**Target:** glutaredoxin from a member of the Pseudomonadota (possibly one domain of a longer protein): MTRKIEVYIKPGCPFCTAAGRLLKSKGAAWTEIDIAAEPDRREEMIERSGGRRTVPQLFIGDEHVGGFDDLDALDQEGALDRMLAGD
**Binder:** a nanobody, the starting design: QVQLQESGGGLVQAGGSLRLSCAASGSTSGINYMGWYRQAPGKQRELVAVIFRRHEIYADSVKGRFTISRDNAKNTVYLQMDSLRPEDTAVYYCNAGGRIYSAEQYWGQGTQVTVSS

The two are predicted to dock like this:
Amino acid sequence: MTRKIEVYIKPGCPFCTAAGRLLKSKGAAWTEIDIAAEPDRREEMIERSGGRRTVPQLFIGDEHVGGFDDLDALDQEGALDRMLAGD
Amino acid sequence: QVQLQESGGGLVQAGGSLRLSCAASGSTSGINYMGWYRQAPGKQRELVAVIFRRHEIYADSVKGRFTISRDNAKNTVYLQMDSLRPEDTAVYYCNAGGRIYSAEQYWGQGTQVTVSS
Repeated sequence: MTRKIEVYIKPGCPFCTAAGRLLKSKGAAWTEIDIAAEPDRREEMIERSGGRRTVPQLFIGDEHVGGFDDLDALDQEGALDRMLAGD
Repeated sequence: QVQLQESGGGLVQAGGSLRLSCAASGSTSGINYMGWYRQAPGKQRELVAVIFRRHEIYADSVKGRFTISRDNAKNTVYLQMDSLRPEDTAVYYCNAGGRIYSAEQYWGQGTQVTVSS
């Protein structure tokens, strides 16, 4: 089962690139939402994340994962693989 | 409290190389993030390269030319800067902390890198 993955990003954001690299290493596909290109999507990000104003912000199946440090922590724990598989 | 000591800046001709060092001392057990930002005159401070946990993260402008590395025994990170260009001219600041974008971050005093054409 493939879960929908959404990542809010800005152009030139190194941590956004790092998040994409990690997801790619898992064979995942994701949608990037560029909040510089679509400023209205910035407010959406803040609302969905419970107040986070920095990029990246990652969502897997509408569950808020957090930023790159949160994604990396889930991966180190093994929880990311389970989330991607639908557990 | 953490103290950061940078070294290795200077003047170099375009195409040359420099190696920056940053040693951390003090209460370093909570540091997961060490690296460099830079600030050119009239510009905002920008990330150059960082080591965060097992990840090496580079700005696009320096990929393939700069290499970050770490000596865990010395709590020291190094930035090898090759193929230097005049646009790399800036003050380079060492930065350390526990979480990305956390309020608890430490900064060095900065070291000037000047690349002449």

Residues are numbered sequentially along each chain, not by an antibody scheme. Glutaredoxins are small enzymes that reduce disulfide bonds, and here P14 and F15 belong to the CPFC motif of the active site. The effects described below come from a structure prediction model, as do the structures themselves; none has been measured, and real binding may differ.

The site has two characters. One part is greasy: the target's P14, F15, A18 and F68. The other is acidic: its D69, D70, D72 and D75. In the starting design, the binder's second CDR loop covers much of both. V50 and I57 lie against the greasy part, F52 and H55 reach F68 and D72, and R53 and R54 form salt bridges with the acids. From the third CDR loop, R99 pairs with D69 and D70, I100 touches F15 and D69, and Y101 touches F15 and T54. Framework residue L47 adds contact with P14 and F15.

### V50Y

The first design carries one substitution, V to Y at position 50, in CDR2. It is predicted to be highly damaging, and the starting design remains the best so far. V50 is a small, greasy side chain resting on the target's F15. With tyrosine there, the model no longer places the binder with confidence. The likely reason is size: tyrosine is much bulkier than valine.

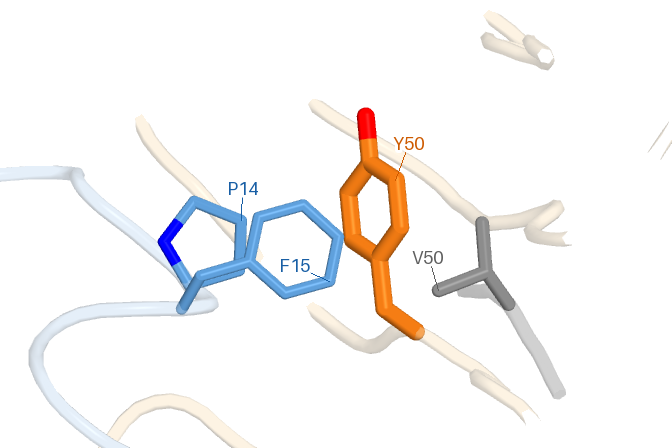
V to Y at position 50, with the old side chain in gray, the new one in orange and the target's P14 and F15 in blue. The close-ups each come from a single predicted structure, whose polar contacts are dashed; a bond that most other predictions lack is treated as absent in the text.

### Y33W, R99P and I100M

Three substitutions come together: Y to W at position 33 in CDR1, and R to P at position 99 and I to M at position 100 in CDR3. The design is superior by the score and becomes the best so far. W33 now lies against the target's F15, where Y33 had no steady contact. P99 gives up the salt bridge of R99 with D69 and D70. M100 keeps F15 and D69, adds F68, and gains a hydrogen bond from its backbone to T54. More greasy contact may outweigh the lost charge pairing, but the three changes cannot be credited separately.

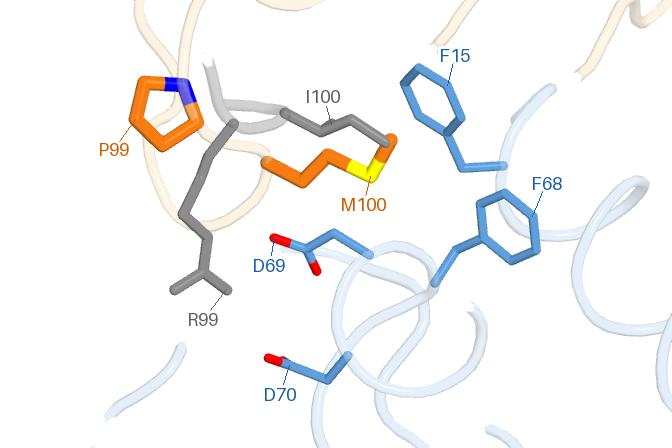
I to M at position 100 and R to P at position 99, with the target's F15, F68, D69 and D70.

### F52H

F to H at position 52, in CDR2, is predicted to be highly damaging, so the best design so far stands. F52 there touches the target's F15, F68 and D69. Once histidine replaces it, the model has no trustworthy placement for the binder. Histidine is smaller and more polar than phenylalanine, which probably suits the two target phenylalanines less well.

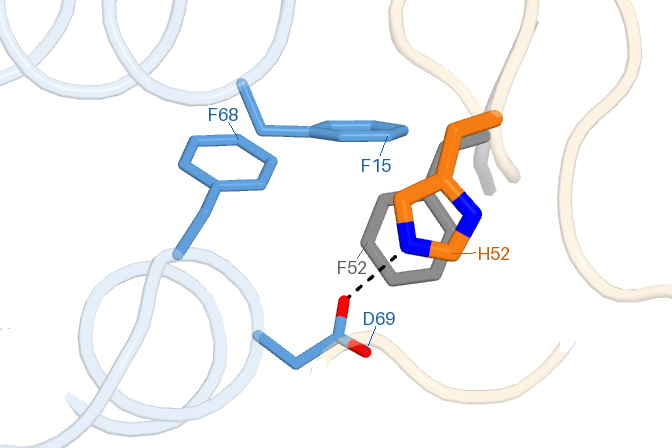
F to H at position 52, beside the target's F15, F68 and D69.

### Y101R

Y to R at position 101, in CDR3, is predicted to be advantageous, and this design is carried forward as the best so far. Both the old tyrosine and the new arginine lie against the target's R52. Two positive charges repel, so attraction to R52 cannot be the reason, and the contacts leave the gain unexplained.

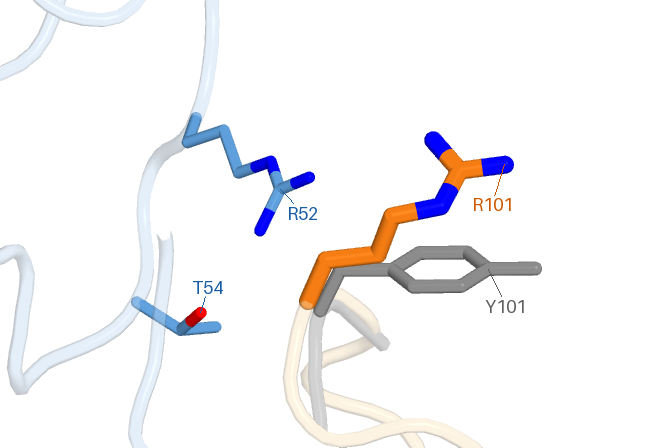
Y to R at position 101, near the target's R52 and T54.

### R101G

The same position is now changed from R to G. By the score this design is far inferior, and arginine is kept. R101 rests on the target's R52; glycine leaves only slight contact with R52 and T54. Glycine has no side chain to reach across with, which plausibly accounts for at least part of the loss.

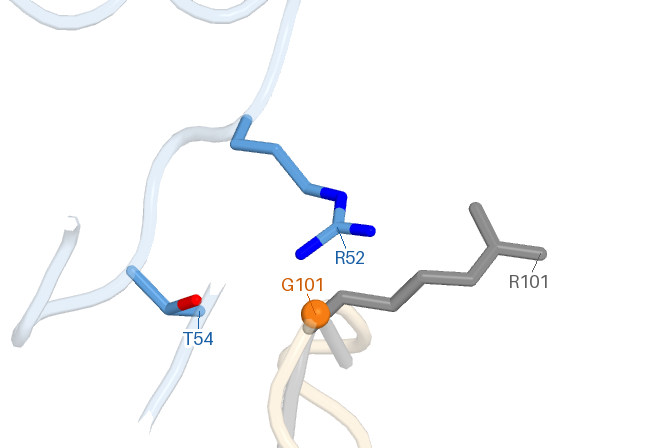
R to G at position 101, with the target's R52 and T54.

### F52Y

F to Y at position 52 is predicted to be tolerated: the score is about level, and the best design so far does not change. Y52 keeps all the contacts of F52, with the target's F15, F68 and D69. Nearby, the binder's R53 loses its hydrogen bond to the backbone of D69. Tyrosine is also a large aromatic residue, which may be why it can stand in for phenylalanine.

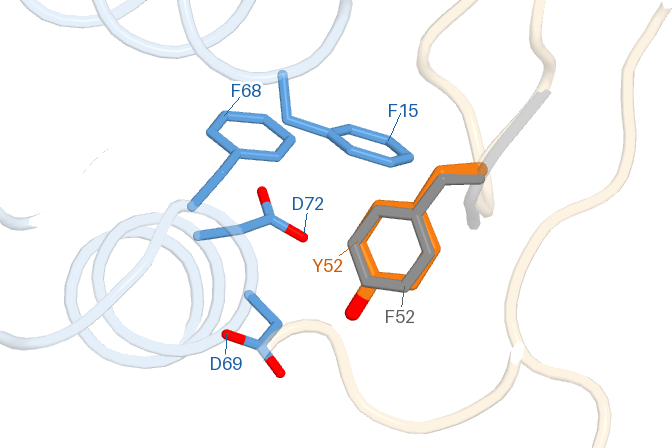
F to Y at position 52, with the target's F15, F68, D69 and D72.

### F52V

F to V at position 52 is predicted to be highly damaging, and F52 stays. Valine is greasy, like phenylalanine, yet the contacts with the target's F15, F68 and D69 are no longer confidently modelled. Greasiness alone seems insufficient here; valine lacks the size and the aromatic ring shared by phenylalanine and tyrosine.

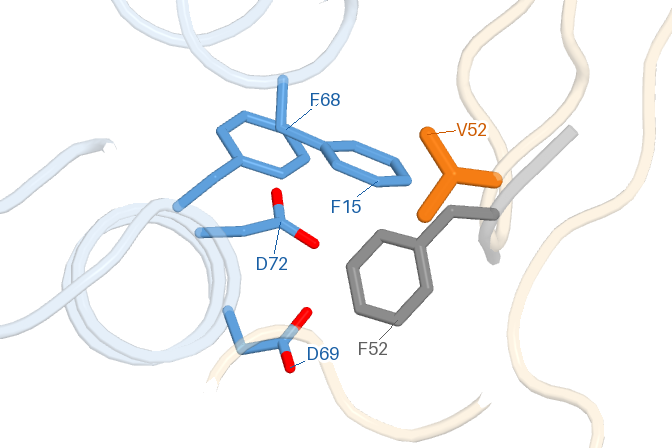
F to V at position 52, facing the target's F15, F68, D69 and D72.

### W33M

W to M at position 33, in CDR1, leaves the design far inferior by the score, so the tryptophan is retained. W33 lies against the target's F15, and with methionine in its place the predicted complex loses its confident arrangement. Methionine is greasy but smaller and not aromatic, so a broad ring may be what F15 favors at this point.

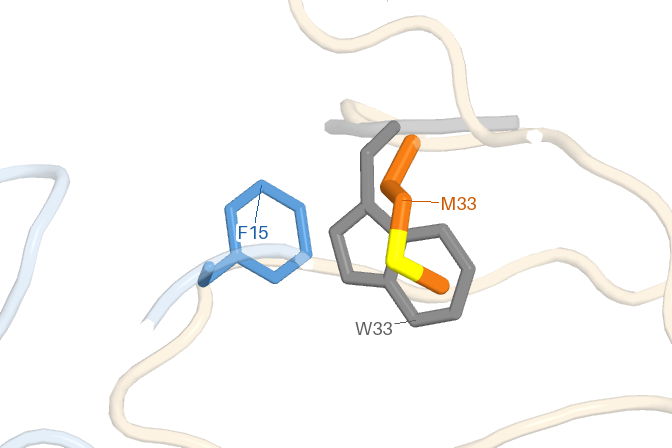
W to M at position 33, with the target's F15.

### F52Y, P99I and S102K

This design combines F to Y at position 52 with two CDR3 substitutions, P to I at position 99 and S to K at position 102. Together they are predicted to be highly damaging, and none is carried forward. Before the change, P99 and S102 make only slight contact with the target's D69 and T54, respectively; afterward, no confident placement remains at any of the three positions. Y52 alone was tolerated in this same background, so suspicion falls on I99, K102 or the combination, but nothing here separates them.

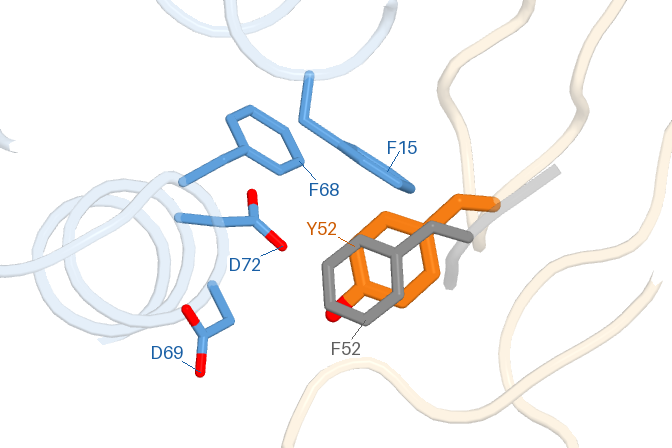
F to Y at position 52 within the triple change, with the target's F15, F68, D69 and D72.

### R101N

R to N at position 101 is inferior by the score, though not as severely as glycine, and the best design so far keeps its arginine. N101 still rests on the target's R52, so the listed contact does not explain the drop. Asparagine is shorter and uncharged, and either difference could matter.

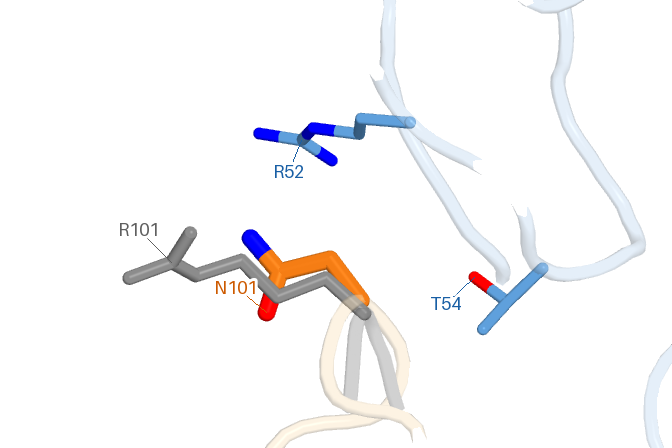
R to N at position 101, near the target's R52 and T54.

### A103V

A to V at position 103, in CDR3, is predicted to be tolerated, with no real change in score; alanine remains. A103 only grazes the target's T54, whereas the larger V103 makes fuller contact with it. That extra contact brings no predicted benefit, perhaps because it is a small addition at one residue.

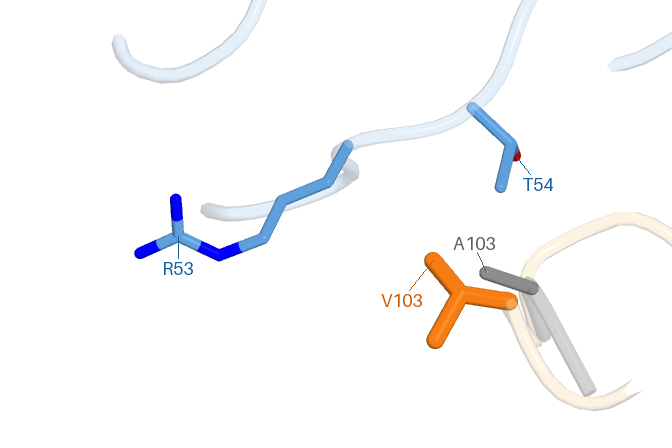
A to V at position 103, with the target's R53 and T54.

### I57L

I to L at position 57, in CDR2, is predicted to be damaging, and isoleucine is kept. I57 touches the target's P14, T17 and A18; L57 keeps P14 and A18 but loses T17. The two side chains are equally greasy and equal in size but branch differently, so the fit against this small patch may be what suffers.

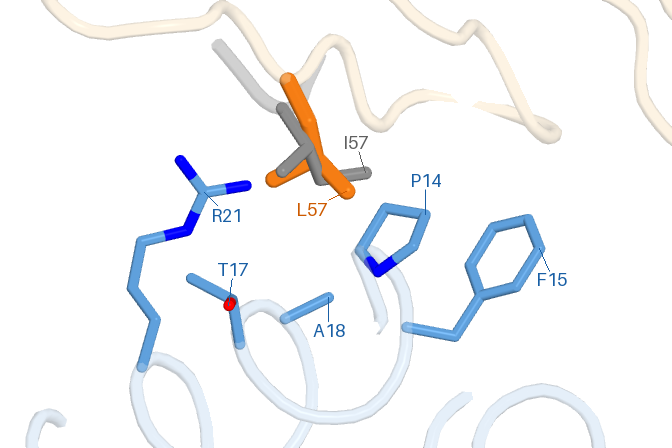
I to L at position 57, with the target's P14, F15, T17, A18 and R21.

### F52W, I57L and Y58W

Three CDR2 substitutions arrive together: F to W at position 52, I to L at position 57 and Y to W at position 58. The design is far inferior by the score and is not carried forward. W52 keeps the contacts with the target's F15, F68 and D69, while L57 retains only P14. W58 gains a backbone hydrogen bond to R21, and the binder's D60 and R101 form new salt bridges with R21 and D70. Against that, R53 loses both its links, to D69 and D72, and R54 loses D75. The weakened pairing with the acids may contribute. L57 was already damaging alone; the shares of W52 and W58 are unknown.

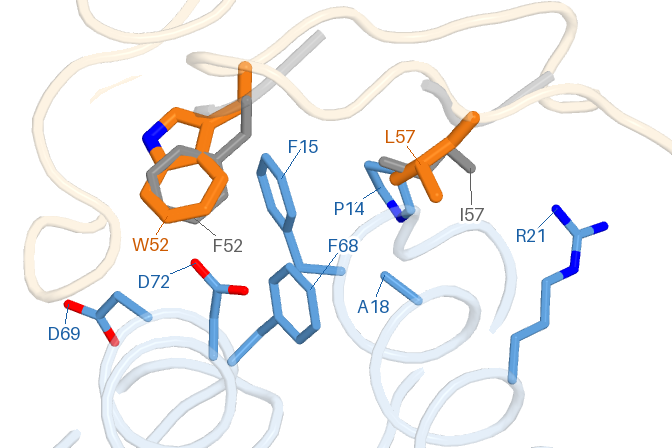
F to W at position 52 and I to L at position 57, with the target's P14, F15, A18, R21, F68, D69 and D72.

### H55Y

H to Y at position 55, in CDR2, is predicted to be tolerated, scoring about the same, and histidine stays. Either residue touches the target's F68 and D72 and hydrogen-bonds to D72, which fits the even result: both are aromatic and can form hydrogen bonds. Elsewhere, R54 loses its salt bridge with D75, and E56 its backbone hydrogen bond to R21, without a clear cost.

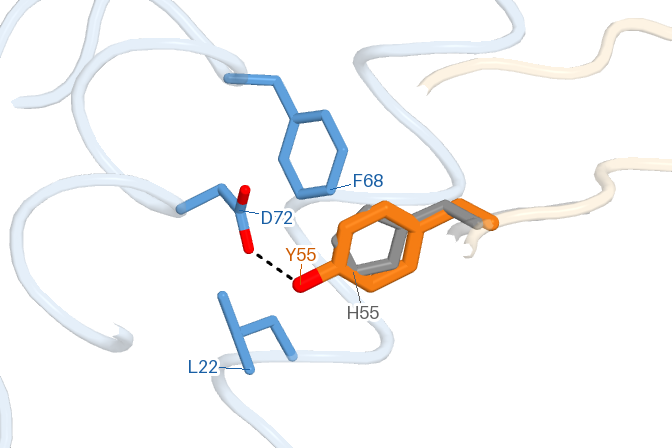
H to Y at position 55, with the target's L22, F68 and D72.

### E56Q

E to Q at position 56, in CDR2, changes the score hardly at all, so the best design so far is unaltered. The backbone of E56 hydrogen-bonds to the target's R21; with glutamine, only slight contact with R21 remains. Since the lost bond involved the backbone, glutamate's charge was probably contributing little.

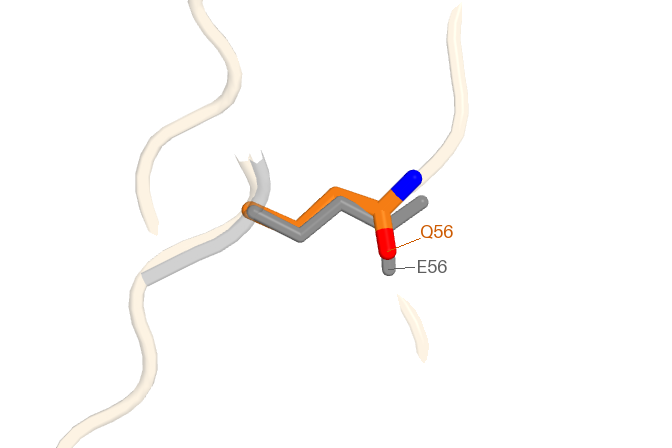
E to Q at position 56, where no target residue is close enough to be drawn.

### S102Y

S to Y at position 102, in CDR3, is predicted to be advantageous, and the tyrosine is carried forward in a new best design so far. Yet S102 and Y102 alike make only slight contact with the target's T54. The contacts do not account for the improvement.

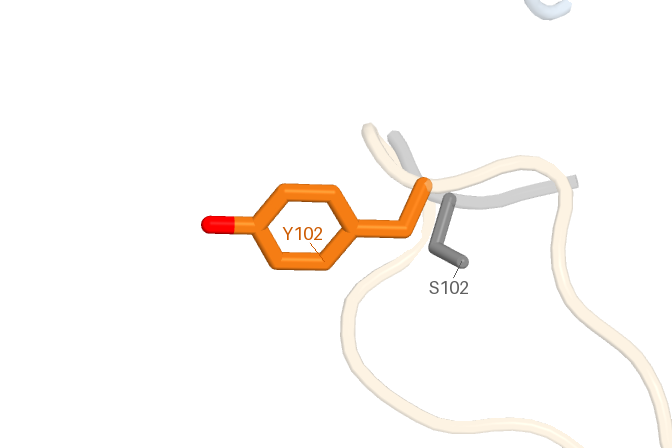
S to Y at position 102, where no target residue is close enough to be drawn.

### F52Y, with Y102 in place

F to Y at position 52 is tried again, now beside Y102. Once more it is predicted to be tolerated, roughly matching the best design so far, which keeps F52. Both residues touch the target's F68 and D69, and R53 again loses its hydrogen bond to the backbone of D69. The retained aromatic contact may offset that loss.

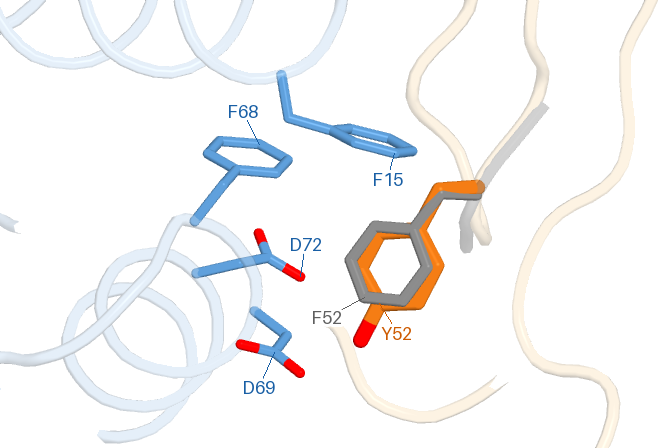
F to Y at position 52 in the background containing Y102, with the target's F15, F68, D69 and D72.

### The overall best design

The best design overall is the one that introduced Y102. It differs from the start by W33, P99, M100, R101 and Y102, and is predicted to be far superior to it.

Final design: QVQLQESGGGLVQAGGSLRLSCAASGSTSGINWMGWYRQAPGKQRELVAVIFRRHEIYADSVKGRFTISRDNAKNTVYLQMDSLRPEDTAVYYCNAGGPMRYAEQYWGQGTQVTVSS

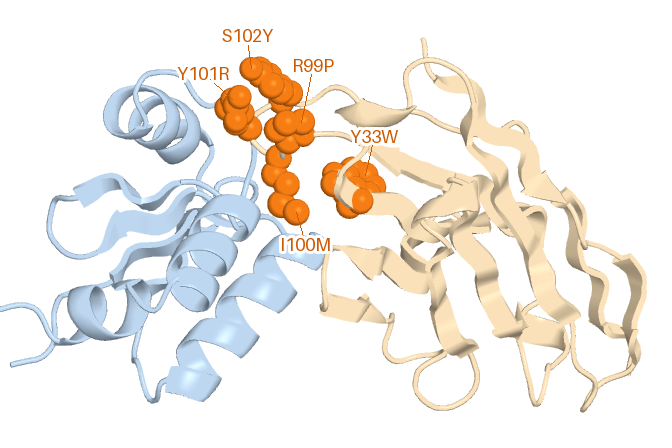
The whole final complex, with the target in pale blue, the binder in pale orange and the side chains that differ from the start as orange spheres.

### What this target wants from a binder

The predictions favor a greasy, partly aromatic surface against the target's P14, F15 and F68, bordered by positive charge facing its acids.

Position 52 is the most thoroughly tested. It wants phenylalanine or tyrosine; histidine and valine are predicted to fail, and tryptophan was seen only in a poor combination. Position 33 favors tryptophan over methionine against F15. Position 50 favors compact valine over tyrosine, and position 57 isoleucine over leucine. M100 makes broad contact, but it arrived with W33 and P99, so its own value is unproven.

R53 and R54 pair with D69, D72 and D75. Neither was substituted, so keeping them is a sensible inference from charge, not a tested rule. At position 101, arginine is favored over tyrosine, asparagine and, most strongly, glycine. Tyrosine is favored over serine at position 102, for reasons the contacts do not show.

Positions 55, 56 and 103 look more forgiving: tyrosine, glutamine and valine, respectively, are each tolerated. What to avoid, on these predictions, is bulk at position 50, loss of the aromatic ring at 33 or 52, and loss of the side chain at 101. An added contact is no guarantee of a better design, and changes made together should be tested apart before any one is trusted.